Mutating a minibinder against an HMA domain protein from Phytohabitans suffuscus

The surface this binder covers is one face of a helix, together with the neighbouring strand and adjoining loops, on an HMA domain-containing protein from Phytohabitans suffuscus. The binder is a helical miniprotein of 88 residues. All structures and binding outcomes here are computational predictions, and none comes from an assay.

Target sequence: MPAAFSLTVAGMTTAFTAMDVVSIVENLPGVHRAQASVPAGRVVVDADPAGIDPHTLAAVLTTAGYPSLLEQP

Starting binder: PDSETVREMRKFIKRHRKRFRRWLKDMRRKGAAEDFIREILRAALGDFFKEHPKLWRRAVRKAGSPDIAEEIQLDVFIEILEKILAAD

Predicted structure:
Amino acid sequence: MPAAFSLTVAGMTTAFTAMDVVSIVENLPGVHRAQASVPAGRVVVDADPAGIDPHTLAAVLTTAGYPSLLEQP
Amino acid sequence: PDSETVREMRKFIKRHRKRFRRWLKDMRRKGAAEDFIREILRAALGDFFKEHPKLWRRAVRKAGSPDIAEEIQLDVFIEILEKILAAD
């Protein structure tokens, strides 16, 4: 079942860093789409949890230079 | 929108032309919501006005409200962007 996961993303303070974050996440297997909010410092990811562990989203973004945490429901 | 602001918007967009072109192409290919595209372009307008705070203050004064100024300036910014990218 598809689900939505929200992440707090540090360093996503411009349009261009938001573009980068969305591109990174949307290229991961199991991710259907990602939408970023620069004012909120947040990305919302629509993904199939059977295809990707949501903690992998945070780890990949953190490794790419955007310290990230999966938000609690 | 005043001529100085339009000229500086063109410079800003041309400086980042390849990133705007690639990003918009990818988003439209993926069927991204137009509201999302507009929100990212709103962030880009914010980046522009961080470089030009005098132009921002002038836009707010003319519109009478930051919210109204932002919407007017965003429409202009998008129009210029689309024209520059269409010339490619």

In the starting model, the binder's first helix gathers Phe12, His16, Arg19 and Phe20 around target Phe16, while binder Phe20, Trp23 and Ile40 meet target Met19. Binder Lys30 forms a salt bridge with target Glu26. Along the second helix, Phe36 lies against target Val22 and Gln35, Ala43 against target Ala15 and Val38, and Asp47 against target Thr14 and Ala15. A script chooses the mutations, and each variant is built on and compared with the current lead, initially the starting binder. Mutations always refer to the binder.

The first variant is p.Ile40Met, at a second-helix residue that rests on target Met19. Computed binding goes down sharply, and the binder can no longer be placed with confidence. A compact, branched side chain may fit here better than a longer, flexible one.

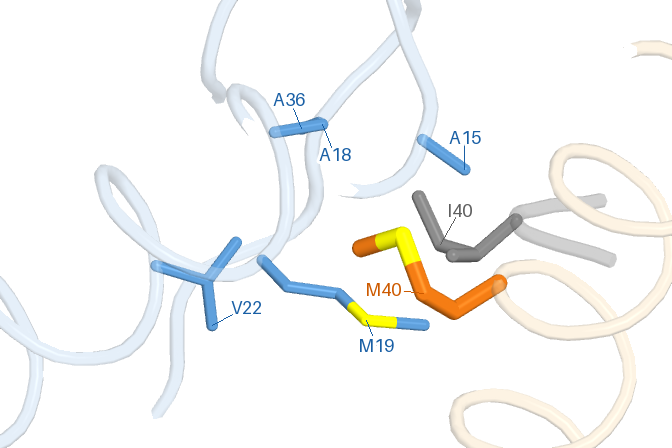
The p.Ile40Met site, with the old side chain in gray, the new one in orange, and target Ala15, Ala18, Met19, Val22 and Ala36 in blue. The close-ups each come from a single predicted structure, whose polar contacts are dashed; the discussion ignores those that don't recur across predictions.

Next, p.Trp23Phe shrinks a first-helix ring that also lies on target Met19. Predicted binding is improved, and this variant becomes the current lead. Phenylalanine keeps the methionine contact, a common pairing of aromatic ring and sulfur-containing side chain. The smaller ring may settle more easily in this background, though the contacts do not explain the gain.

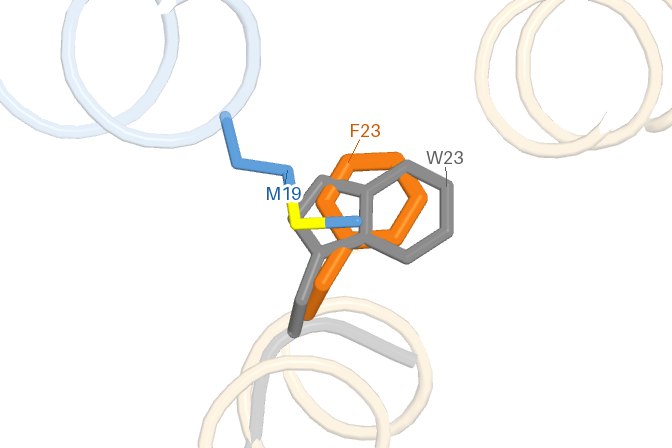
The p.Trp23Phe mutation beside target Met19.

In p.Ala33Pro + p.Glu79Lys, a loop residue and a fourth-helix residue change, neither in steady contact with the target. The calculation favors the pair, and both are carried forward. Binder Pro33 now leans on Arg33 and Gln35 of the target strand, while Lys79 makes no lasting contact. Proline plausibly adds packing surface and stiffens the loop, but its effect cannot be separated from that of the charge reversal.

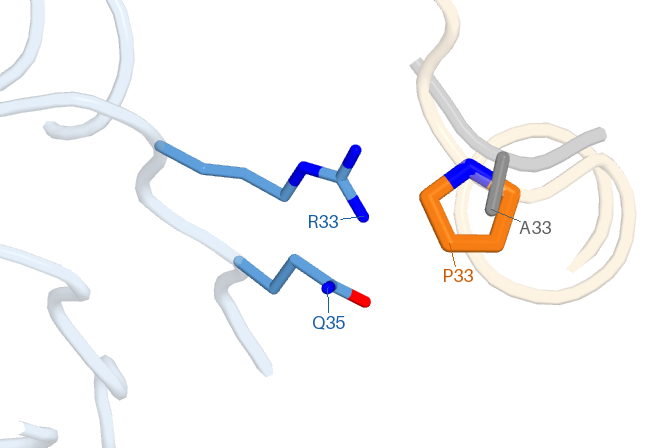
The p.Ala33Pro mutation with target Arg33 and Gln35.

The variant p.Arg19Trp + p.Asp47Thr alters two residues that hydrogen-bond to the target backbone. Binder Arg19 bonds to and lies against target Phe16, and binder Asp47 bonds to target Ala15 while touching Thr14. Predicted binding is greatly reduced, with no reliable docking. Target Ala15 sits at the start of a helix, where exposed backbone amides suit a carboxylate, so losing the aspartate may be costly. The bulky tryptophan could also contribute.

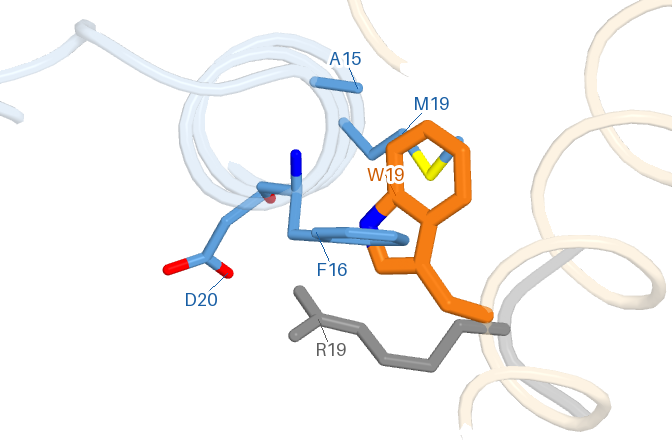
The p.Arg19Trp mutation, laid onto the earlier design's pose, with target Ala15, Phe16, Met19 and Asp20.

With p.Ile40Val + p.Asp47Met, the changes fall on the isoleucine against target Met19 and the aspartate against target Thr14 and Ala15. The calculation strongly disfavors the result and gives no dependable complex. Valine is a carbon short of isoleucine, and methionine cannot reproduce the carboxylate's hydrogen bond, so either could be responsible.

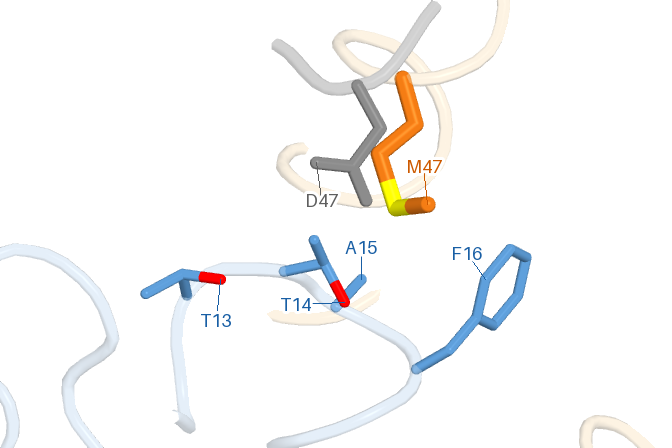
The p.Asp47Met mutation with target Thr13, Thr14, Ala15 and Phe16.

Two first-helix rings are replaced in p.Phe12Gly + p.Phe23Leu, the first touching target Phe16 and the second target Met19. Computed binding falls steeply, leaving the binder's position uncertain. Glycine removes a side chain and tends to loosen a helix, while leucine lacks a flat aromatic face. Both could weaken the packing.

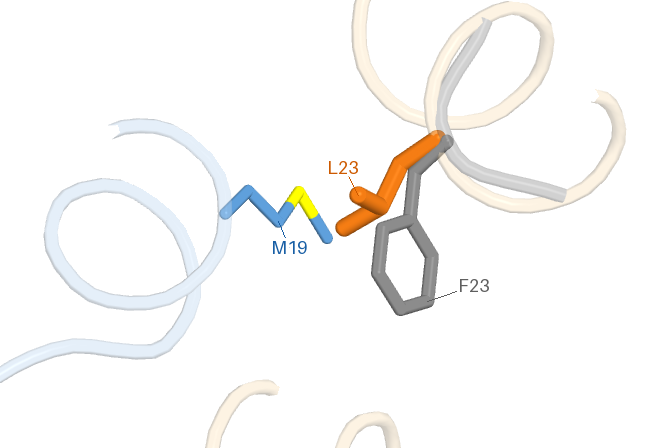
The p.Phe23Leu mutation near target Met19, laid onto the earlier design's pose.

The same partners of target Phe16 and Met19 change in p.Phe12Met + p.Phe23Val. Again predicted binding is much reduced, and no convincing arrangement emerges. Both replacements are hydrophobic, which suggests that ring shape or size matters at one or both positions.

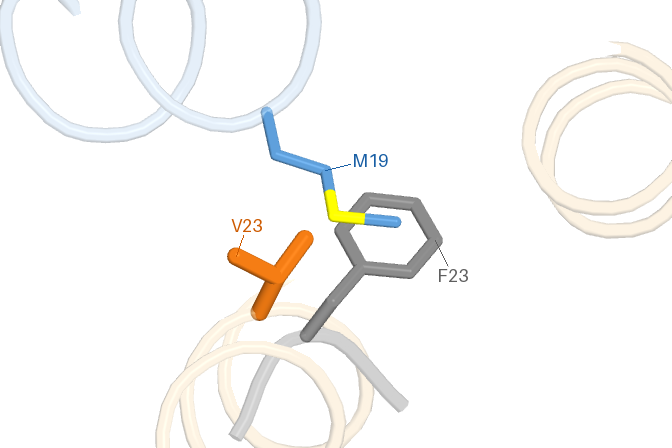
The p.Phe23Val mutation with target Met19.

On the second helix, p.Phe36Gly + p.Ala43Ser changes the ring that now covers target Gln35 and Ala36, and the methyl group against target Ala15 and Val38. This variant is heavily disfavored by the calculation. Gly36 only grazes target Gln35, and binder Pro33 loses its contact with that residue too, whereas Ser43 keeps both of alanine's partners. The missing ring is the likelier cause, although a hydroxyl among nonpolar groups may add a penalty.

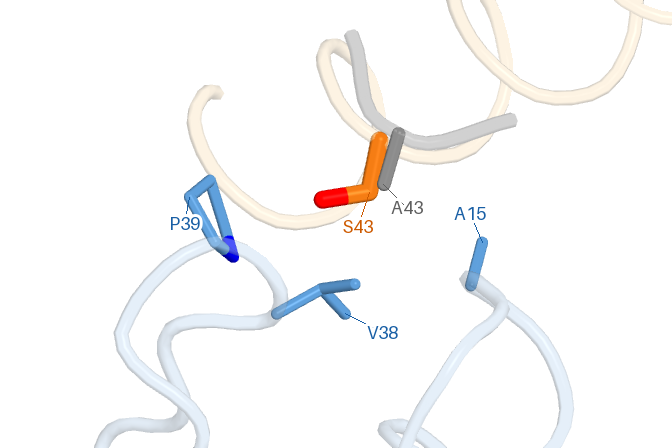
The p.Ala43Ser mutation with target Ala15, Val38 and Pro39.

The variant p.Arg19Thr + p.Gly31Ala replaces the arginine on target Phe16 and a loop glycine that just brushes target Arg33. Computed binding goes down. Binder Thr19 still touches target Phe16 but makes no hydrogen bond to its backbone, and Ala31 remains marginal. Threonine's short reach may be the problem, or the loop may need glycine's flexibility.

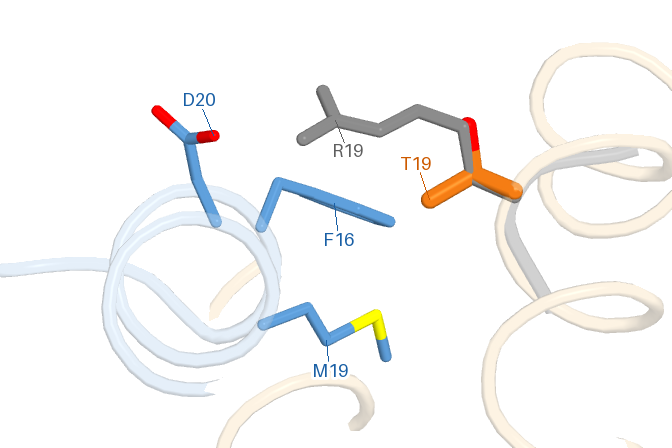
The p.Arg19Thr mutation with target Phe16, Met19 and Asp20.

At the binder's amino terminus, p.Pro1Met changes a residue with no steady target contact. Predicted binding is reduced. The methionine makes no lasting contact either, so the interface offers no explanation.

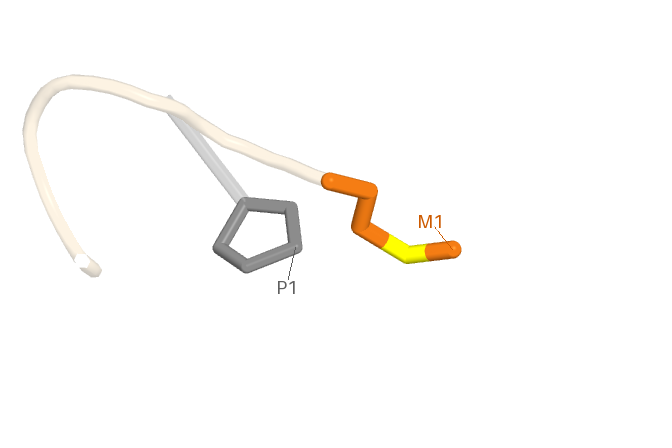
The p.Pro1Met mutation, with no target residue close enough to be drawn.

In p.Met27Gln + p.Lys50Arg, the original methionine skims target Val22 and Glu26, and the lysine just reaches target Thr13. Computed binding goes up, and both mutations join the current lead. Binder Gln27 hydrogen-bonds to target Glu26, while Arg50 stays as peripheral as the lysine was. An amide donor suits a carboxylate better than a thioether does, making the new bond a plausible reason, though neither mutation is tested alone.

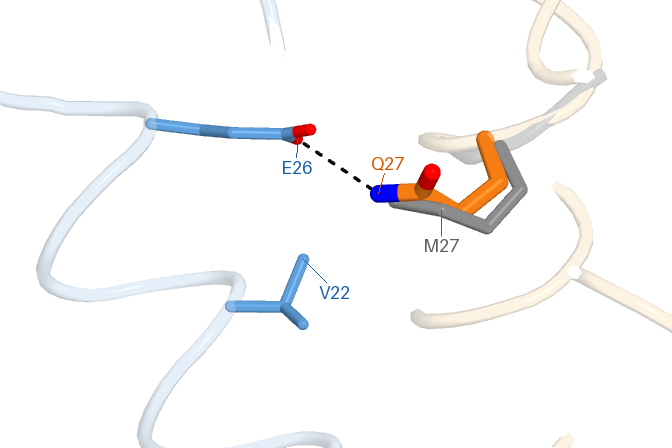
The p.Met27Gln mutation with target Val22 and Glu26.

The single mutation p.Arg19Met returns to the arginine that lies along target Phe16 and bonds to its backbone. Predicted binding is essentially unchanged, and the current lead keeps arginine. The new methionine lacks the hydrogen bond but touches both Phe16 and Met19 of the target. That bond therefore seems dispensable when a long, flexible side chain supplies extra packing.

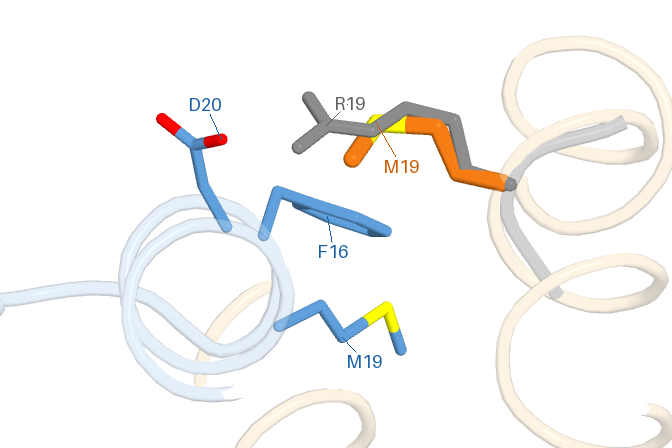
The p.Arg19Met mutation with target Phe16, Met19 and Asp20.

Then p.Ala44Gly removes a second-helix methyl group in glancing contact with target Ala15. Computed binding stays about level, and the mutation is not kept. Glycine is similarly marginal, so the methyl probably contributes little.

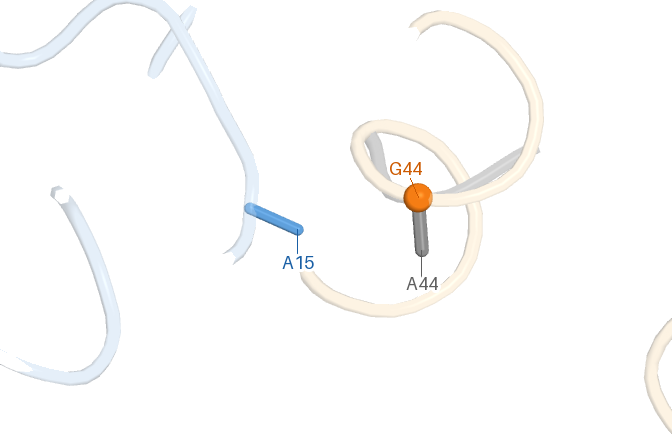
The p.Ala44Gly mutation beside target Ala15.

The pair p.Arg19Asn + p.Phe36Ile changes the arginine on target Phe16 and the ring over target Gln35 and Ala36. It is disfavored by the calculation. Binder Asn19 touches target Phe16 without the backbone bond, and Ile36 reaches target Gln35 but no longer Ala36. Both replacements may be too short to do everything the originals do.

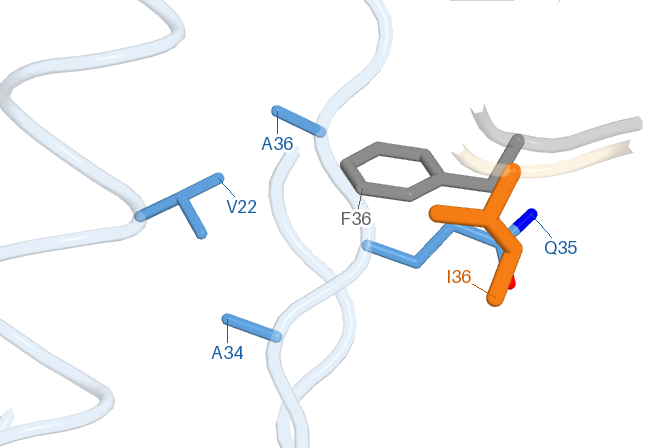
The p.Phe36Ile mutation with target Val22, Ala34, Gln35 and Ala36.

Two side chains grow in p.Phe20Trp + p.Ala44Val: the ring spanning target Phe16 and Met19, and the alanine near target Ala15. Computed binding drops a long way, and the complex cannot be modelled confidently. Crowding at either position is a reasonable guess, and would fit the tolerance for glycine at binder position 44.

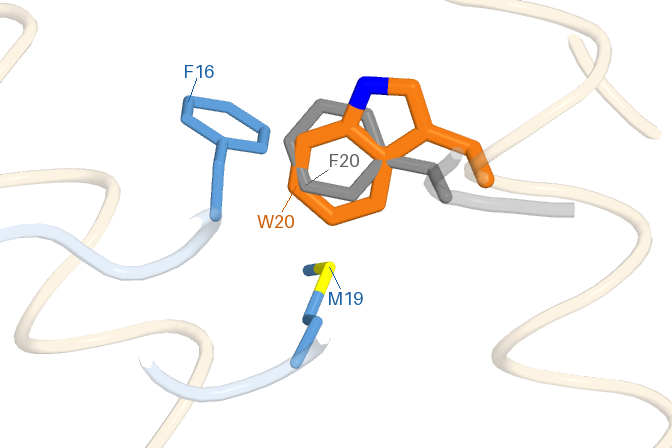
The p.Phe20Trp mutation, laid onto the earlier design's pose, with target Phe16 and Met19.

In p.Phe12Val + p.Phe36Tyr, the affected rings are those on target Phe16 and on target Gln35 and Ala36. Predicted binding is greatly reduced. Tyr36 keeps both strand contacts and adds a hydrogen bond to the backbone of target Ala36, and binder Lys30 gains packing against target Glu26. However, Val12 makes no steady target contact, and binder Pro33 comes away from target Arg33. The losses appear to outweigh the gains, with the missing Phe12 ring a likely but unproven cause.

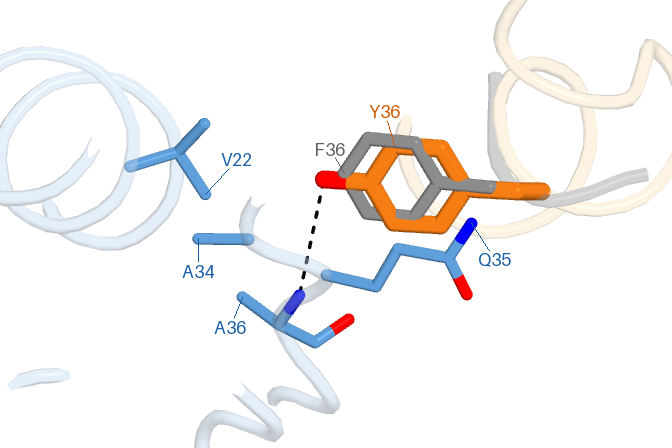
The p.Phe36Tyr mutation with target Val22, Ala34, Gln35 and Ala36.

The variant p.Phe23Trp + p.Asp35Glu restores tryptophan at the position facing target Met19 and lengthens a second-helix aspartate that has no steady target contact. The calculation shows no clear preference, so the current lead stands. Trp23 lies on target Met19 and hydrogen-bonds to its backbone, binder Phe36 picks up target Val22, and Glu35 makes no lasting contact. The earlier advantage of phenylalanine may depend on the surrounding sequence, or may be masked here by the second mutation.

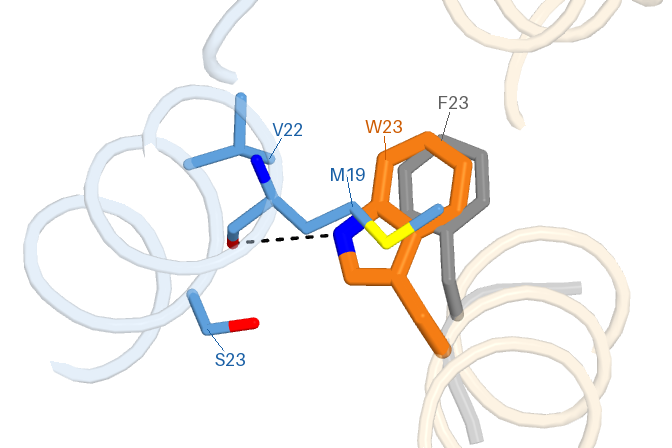
The p.Phe23Trp mutation with target Met19, Val22 and Ser23.

The best design overall carries p.Trp23Phe + p.Met27Gln + p.Ala33Pro + p.Lys50Arg + p.Glu79Lys. Its predicted binding is greatly improved over the start, and its interface is modelled with confidence.

Final binder: PDSETVREMRKFIKRHRKRFRRFLKDQRRKGAPEDFIREILRAALGDFFREHPKLWRRAVRKAGSPDIAEEIQLDVFIKILEKILAAD

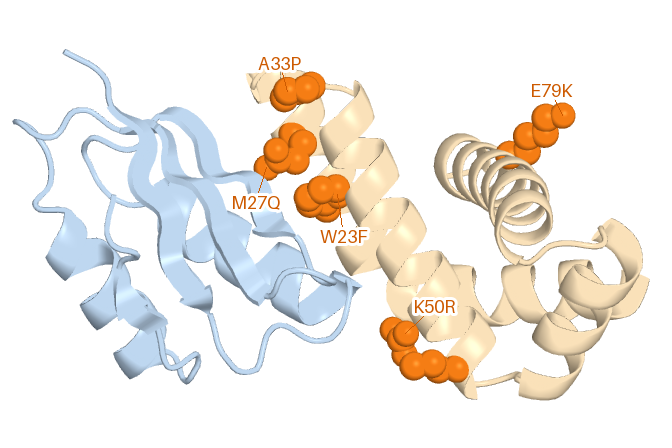
The whole final complex, with the target in pale blue, the binder in pale orange, and side chains that differ from the start as orange spheres.

Against this target, the predictions favor a closely fitted, largely aromatic cradle for target Phe16 and Met19. Binder Phe12 and His16 meet the former, Phe23 and Ile40 meet the latter, and Phe20 spans both. Binder position 23 does best with an aromatic ring, and position 19 with a long, flexible side chain such as arginine or methionine. Around this core, the favored design lays Pro33 and Phe36 on the target strand, keeps positions 43 and 44 small, offers Asp47 to the backbone of target Ala15, and meets target Glu26 with Gln27 and Lys30.

The clearest interface change to avoid is methionine at binder position 40. The predictions also disfavor variants that remove the rings at positions 12, 23 or 36, replace Asp47, put a short polar residue at 19, or enlarge 20 and 44 together, although these lessons all come from paired mutations. An added hydrogen bond looks most useful when the hydrophobic packing stays intact.